# Binding a helix and loop of a Listeria bacteriocin immunity protein

A leucine in a loop between two helices is the landmark of this site on a bacteriocin immunity protein from Listeria. Its greasy side chain lies among polar and charged neighbours. The binder was a helical miniprotein of 87 residues.

Target sequence: MNEKETKIFHYISEAYSDKKIQSNTELAGLLLKYAKMLEEGAEHKLVCVKLSNAISRYLVTHKLQSPEALTKLFDRIQPEAQEYRAEMSVNTWLNIF

Starting binder: MSESEKEREEARQKAAFKIAMRYIQQALVRGSPEGIEKLKILYEVAKNSPLQKELAKELKRFLRKYNISDEVRRIVKDYIEELEKNQ

Here is the predicted structure of the unmutated complex.
Amino acid sequence: MNEKETKIFHYISEAYSDKKIQSNTELAGLLLKYAKMLEEGAEHKLVCVKLSNAISRYLVTHKLQSPEALTKLFDRIQPEAQEYRAEMSVNTWLNIF
Amino acid sequence: MSESEKEREEARQKAAFKIAMRYIQQALVRGSPEGIEKLKILYEVAKNSPLQKELAKELKRFLRKYNISDEVRRIVKDYIEELEKNQ
């Protein structure tokens, strides 16, 4: 993994080590899935987009209840996710106005 | 509960709300049935809670900011009315 992929993998691993995440089978499994995607060579910006969407779905479907580590992880991956969305949606940006 | 713990809990709740609101807004702009379904869930969480006024405020901002279908616009307006009726 390159330096950016290693950084994202570290963020996911740090959240995965959180005790409240570990005791939540759904969240632990979710984080393992995306860590495995990085290890298998998925592009890190794409992983950040998919993970941010998964976190958002979790929060909506769980009455905004989550360990603090989950929202912290969301904040840490957002710069890369927004960068990917911008790269894929340049014309959409021009039409928002 | 200490003031520090209260502030941390409030910050966590606001962060979660912002994440959920952004997700739902993106789905509503697309006109996705998922967006309408999830807005209902967020409404049920927010009504009769400290988030009630915040949700009404964010939905009003959403209506001003985005170009959306007439159906979605009507549904969002109905939720705003319900949220403000119980002030």

Every structure and binding outcome described here was computed, and none was measured. Each mutant was made from, and compared with, the template, meaning the best design up to that point. The starting binder had no reliably predicted position on the target.

## The first helix and the target's loop

Arg12→Gln, in the binder's first helix, was predicted to strengthen binding. The complex now took on a defined arrangement, in which Gln12 hydrogen-bonded to the target's Ser66, including its backbone, and to Thr71, against which it also packed. A neutral amide can both donate and accept hydrogen bonds, so it probably suited these hydroxyl and backbone groups better than the longer, charged arginine. This mutant became the template.

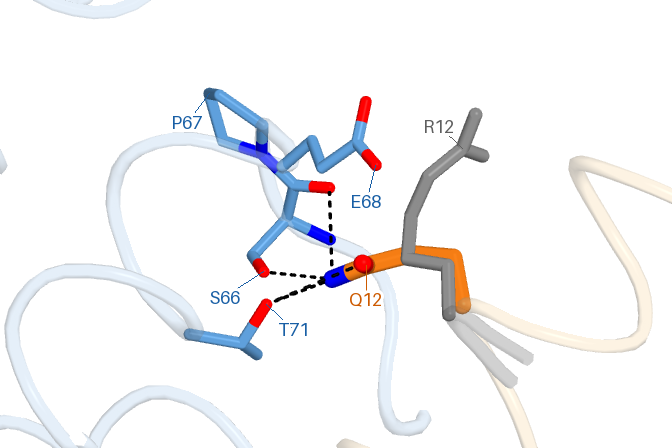
Arg12→Gln near the target's Ser66, Glu68 and Thr71, with the old side chain in gray, the new one in orange and target residues in blue. Each close-up shows one of several predicted models, with close polar atoms joined by dashes; some don't hold up in repeat predictions, and the text doesn't count them.

Ile19→Arg/Leu42→Asp was predicted to weaken binding severely, leaving no dependable model of the complex. The binder's Ile19 had rested against the target's Ser56, Leu59, Thr71 and Phe74, and Leu42, in the second helix, against the loop leucine, Leu64. Both edits put a charge onto largely nonpolar surface, where shedding water is costly, and either could have caused the loss.

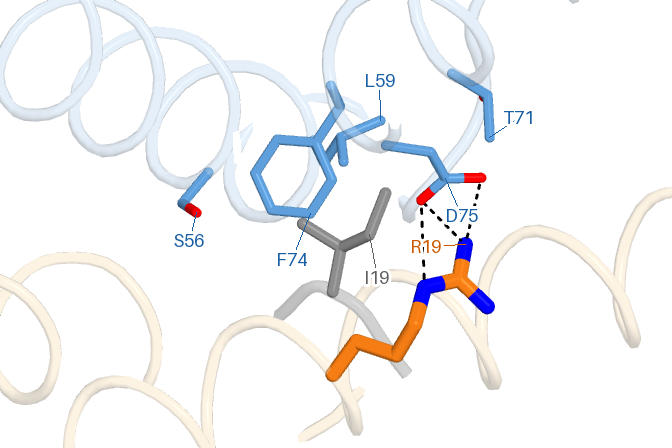
Ile19→Arg with the target's Ser56, Leu59, Thr71 and Phe74.

With Ala16→Thr/Ala20→Gly, predicted binding weakened sharply and the binder again lacked a settled placement. Its Ala16 had fitted against the target's Leu59 and Leu64, while Ala20 grazed Val60 and Leu64. Threonine may have crowded a tight space, and glycine may have loosened the helix, but their effects were not separated.

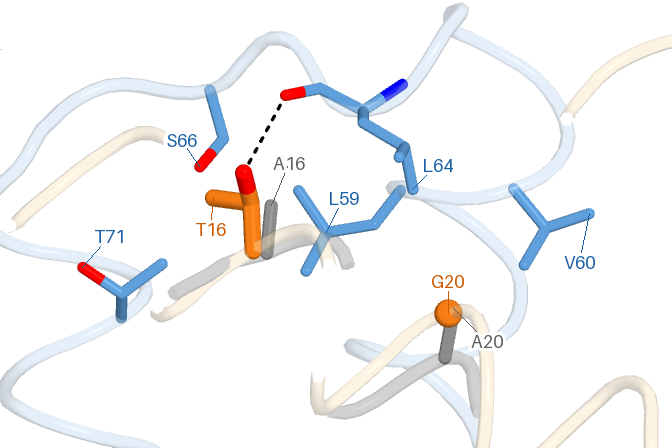
Ala16→Thr/Ala20→Gly beside the target's Leu59, Val60 and Leu64.

## Around the target's Asn53 and Arg85

Gln26→Arg was predicted to strengthen binding greatly. The binder's glutamine had only brushed the target's Arg85, whereas arginine packed against it and hydrogen-bonded to Asn53. Elsewhere, the binder's Gln12 gained packing on the target's Glu68. The edit brought like charges together, but arginines can lie against one another, and the added contacts apparently outweighed the repulsion. Arg26 was carried forward.

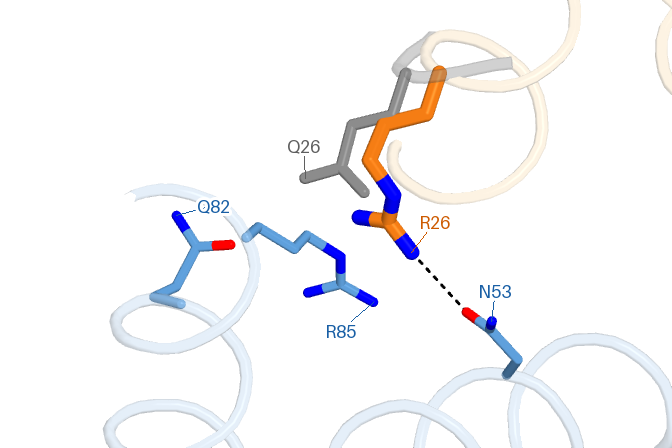
Gln26→Arg with the target's Asn53, Gln82 and Arg85.

A large weakening of predicted binding followed Tyr23→Gln. The binder's tyrosine had lain across the target's Asn53, Ser56 and Arg57. Glutamine hydrogen-bonded to Asn53 and touched Ser56 and Phe74, but no longer covered Arg57. The binder's Arg26 also lost its bond to Asn53, and its Lys38 lost contact with the target's Val60. A flexible amide seemed a poor substitute for the broad ring.

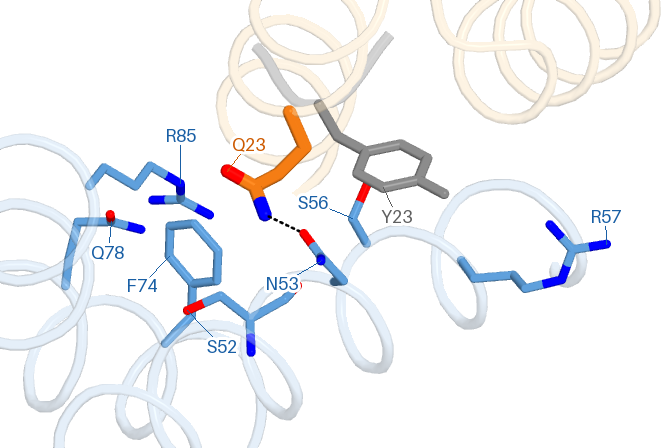
Tyr23→Gln among the target's Asn53, Ser56, Arg57 and Phe74.

Arg26→Leu was predicted to weaken binding considerably. Leucine gave up the contacts with Asn53 and Arg85 and instead met the target's Trp93, Leu94 and Phe97. The binder's Tyr23 lost its packing on Asn53, and its Arg22 came close to the like-charged Arg85. Since glutamine had also fared much worse than arginine, this position probably needed length together with a hydrogen-bonding tip.

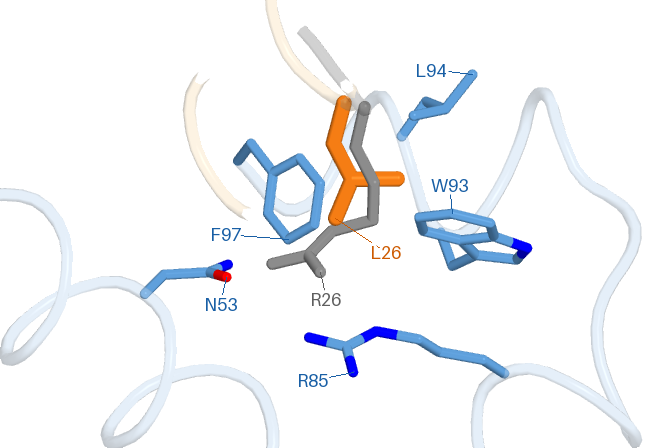
Arg26→Leu with the target's Asn53, Arg85, Trp93, Leu94 and Phe97.

## The surface from Leu59 to Phe74

Lys38→Asn/Val45→Thr, in the binder's second helix, strengthened predicted binding. Asn38 packed on the target's Val60 as lysine had, and Thr45 on Lys63 and Leu64 as valine had, so the contacts did not explain the gain. Removing a positive charge from a surface facing several basic target residues may have helped, though neither edit was tested alone. Both entered the template.

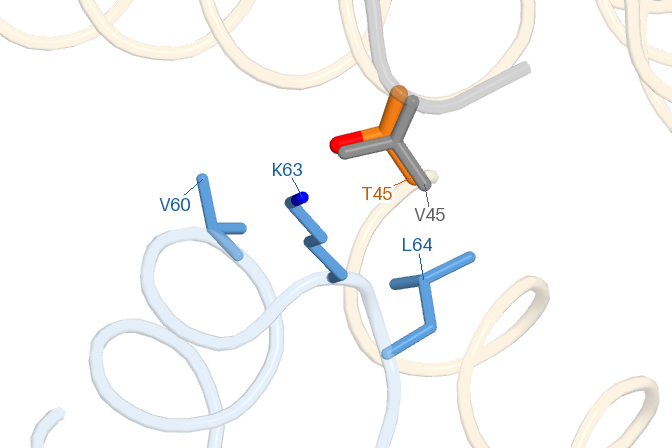
Val45→Thr beside the target's Val60, Lys63 and Leu64.

Ile19→Leu was predicted to make binding much weaker. Leucine still reached the target's Leu59 and Phe74, but lost isoleucine's contacts with Ser56 and Thr71. The binder's Gln12 also lost a hydrogen bond to Ser66, and a new salt bridge from binder Glu34 to target Arg57 did not compensate. The two side chains are isomers, which suggested that isoleucine's branch close to the backbone mattered in addition to its hydrophobicity.

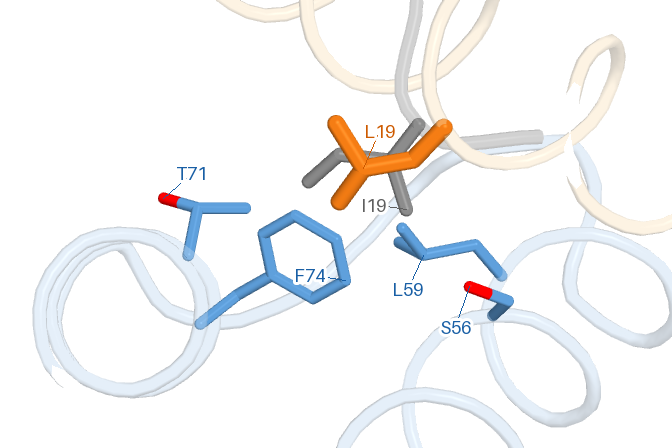
Ile19→Leu with the target's Ser56, Leu59, Thr71 and Phe74.

Phe17→Tyr/Leu55→Met left predicted binding essentially unchanged and was not kept. Either ring at binder position 17 packed on the target's Leu64, so the extra hydroxyl appeared to be tolerated. Position 55, in the third helix, had no lasting contact with the target in either form.

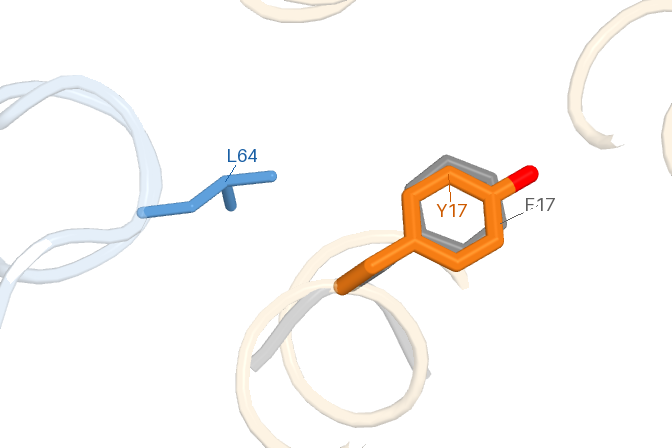
Phe17→Tyr next to the target's Leu64.

## The margins of the interface and beyond

Tyr43→Phe/Tyr79→His made no appreciable difference to predicted binding. These positions, in the binder's second and fourth helices, did not consistently touch the target before or after the edits, which probably explained the indifference. The template kept both tyrosines.

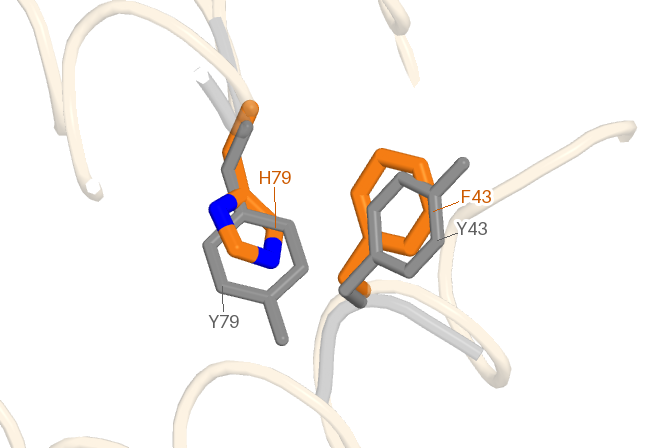
Tyr43→Phe/Tyr79→His, with no target residue near enough to be drawn.

For Arg22→Ser, predicted binding stayed about level. Although it belonged to the binder's first helix, position 22 held no stable target contact with either side chain, so removing its charge seemed to matter little. Arginine was retained.

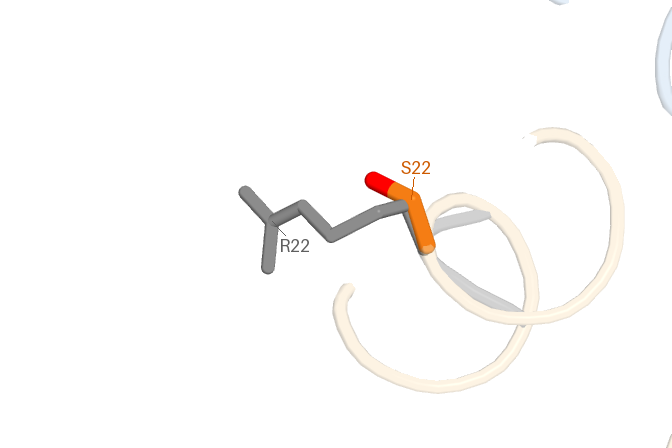
Arg22→Ser, with no target residue close enough to show.

Arg8→Tyr/Gln13→Arg was predicted neither to strengthen nor to weaken binding noticeably, and was set aside. At binder position 8, a salt bridge to the target's Glu68 gave way to a hydrogen bond and packing with the same residue. Arg13 packed on Leu64, where glutamine had only skimmed Lys63 and Leu64. Meanwhile the binder's Gln12 lost its bonds to Ser66 and its packing on Thr71, so gains and losses may have cancelled.

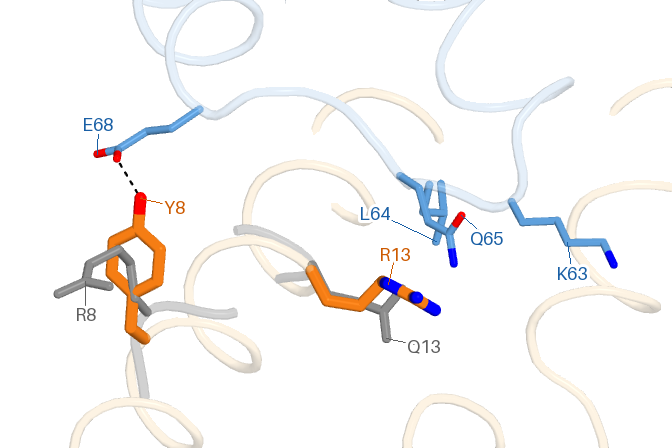
Arg8→Tyr/Gln13→Arg near the target's Lys63, Leu64 and Glu68.

Leu51→Met had little effect on predicted binding. The leucine, in the binder's third helix, had just reached the target's Leu64, and methionine made no persistent contact. So slight a touch apparently contributed little, and the template was unaltered.

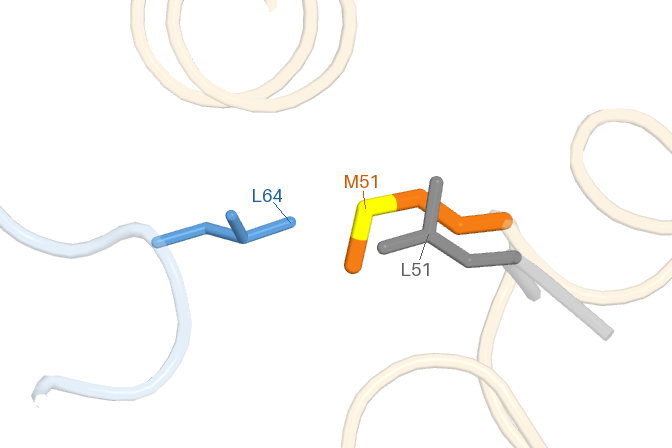
Leu51→Met near the target's Leu64.

Met21→Ile also left predicted binding where it was. Both side chains are hydrophobic, and neither engaged the target steadily from this position in the binder's first helix. Methionine stayed.

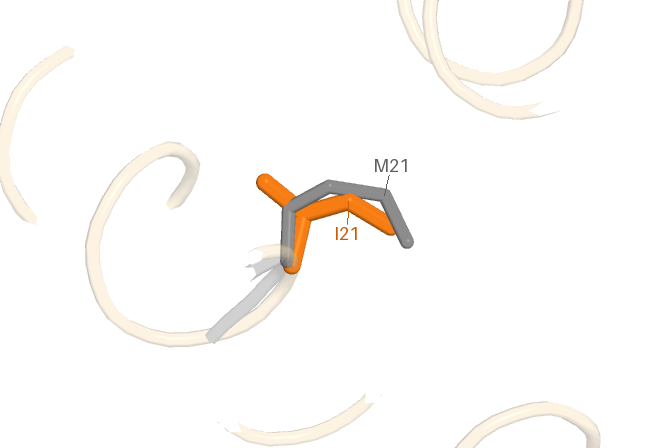
Met21→Ile, with no target residue within drawing range.

Arg8→Gln was close to neutral for predicted binding and was not adopted. The binder lost its salt bridge to the target's Glu68, keeping only a faint contact. As with the tyrosine mutant, the ion pair appeared dispensable, perhaps because water competes well for charges at the edge of an interface.

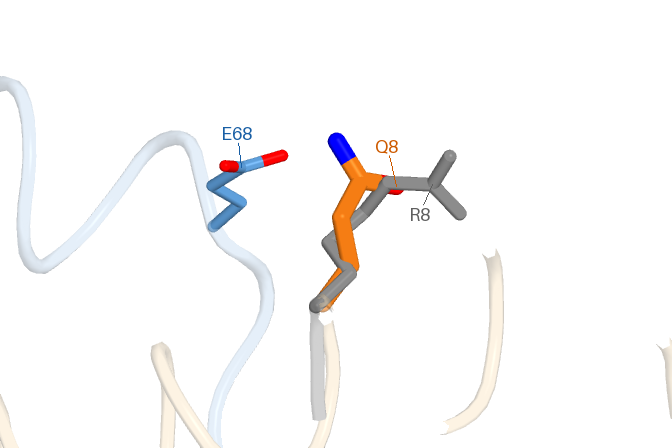
Arg8→Gln opposite the target's Glu68.

With Leu42→Ile, predicted binding was much the same, and leucine remained. Both of these binder side chains packed on the target's Leu64. Unlike position 19, this one accepted either isomer, suggesting a looser demand on shape.

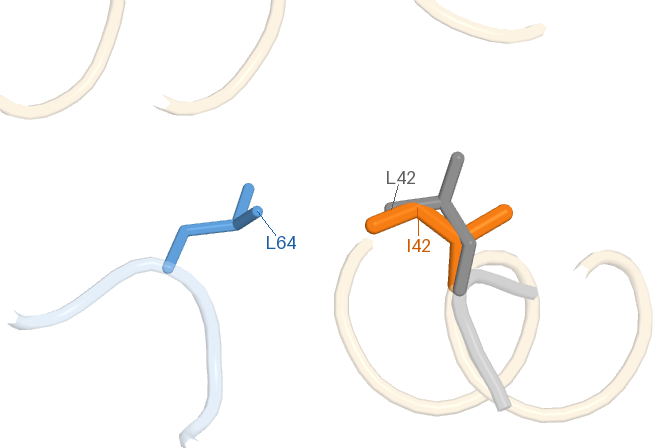
Leu42→Ile against the target's Leu64.

## What the target wants from a binder

The best design carried Arg12→Gln/Gln26→Arg/Lys38→Asn/Val45→Thr. It had a confidently modelled interface and was predicted to bind far more strongly than the starting binder.

Final binder: MSESEKEREEAQQKAAFKIAMRYIQRALVRGSPEGIENLKILYETAKNSPLQKELAKELKRFLRKYNISDEVRRIVKDYIEELEKNQ

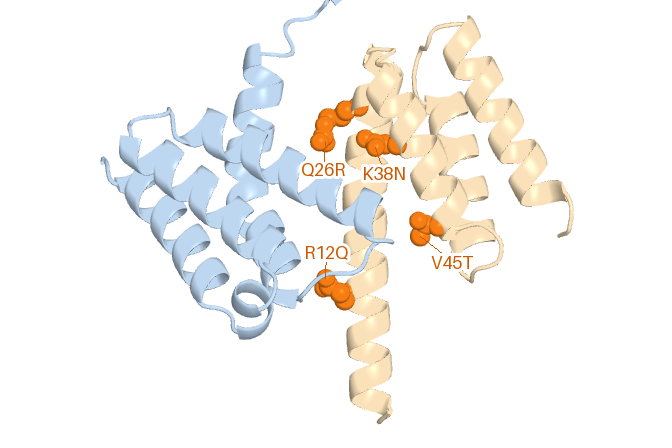
The whole final complex, with the target in pale blue, the binder in pale orange and side chains that differ from the start as orange spheres.

The predictions favored a closely fitted nonpolar centre, with isoleucine at binder position 19 against the target's Leu59 and Phe74. The target's Leu64 was enclosed by the binder's Ala16, an aromatic ring at 17, leucine or isoleucine at 42, and Thr45. Its Val60 was covered by the binder's Ile24, Ile41 and Asn38, with Asn38 and Thr45 favored as a pair.

On one side of this centre, the predictions favored glutamine at binder position 12, facing the target's Ser66 and Thr71. On the other, they favored tyrosine at 23, which in the final model also hydrogen-bonded to the target's Arg57, and arginine at 26, packed on Arg85. That model no longer showed Arg26 bonding to Asn53, so the role of this bond remained uncertain.

The predictions argued against leucine at binder position 19 or 26, glutamine at 23, charges at 19 and 42 together, and threonine at 16 combined with glycine at 20. Edits at position 8 or away from the interface offered little predicted gain or loss.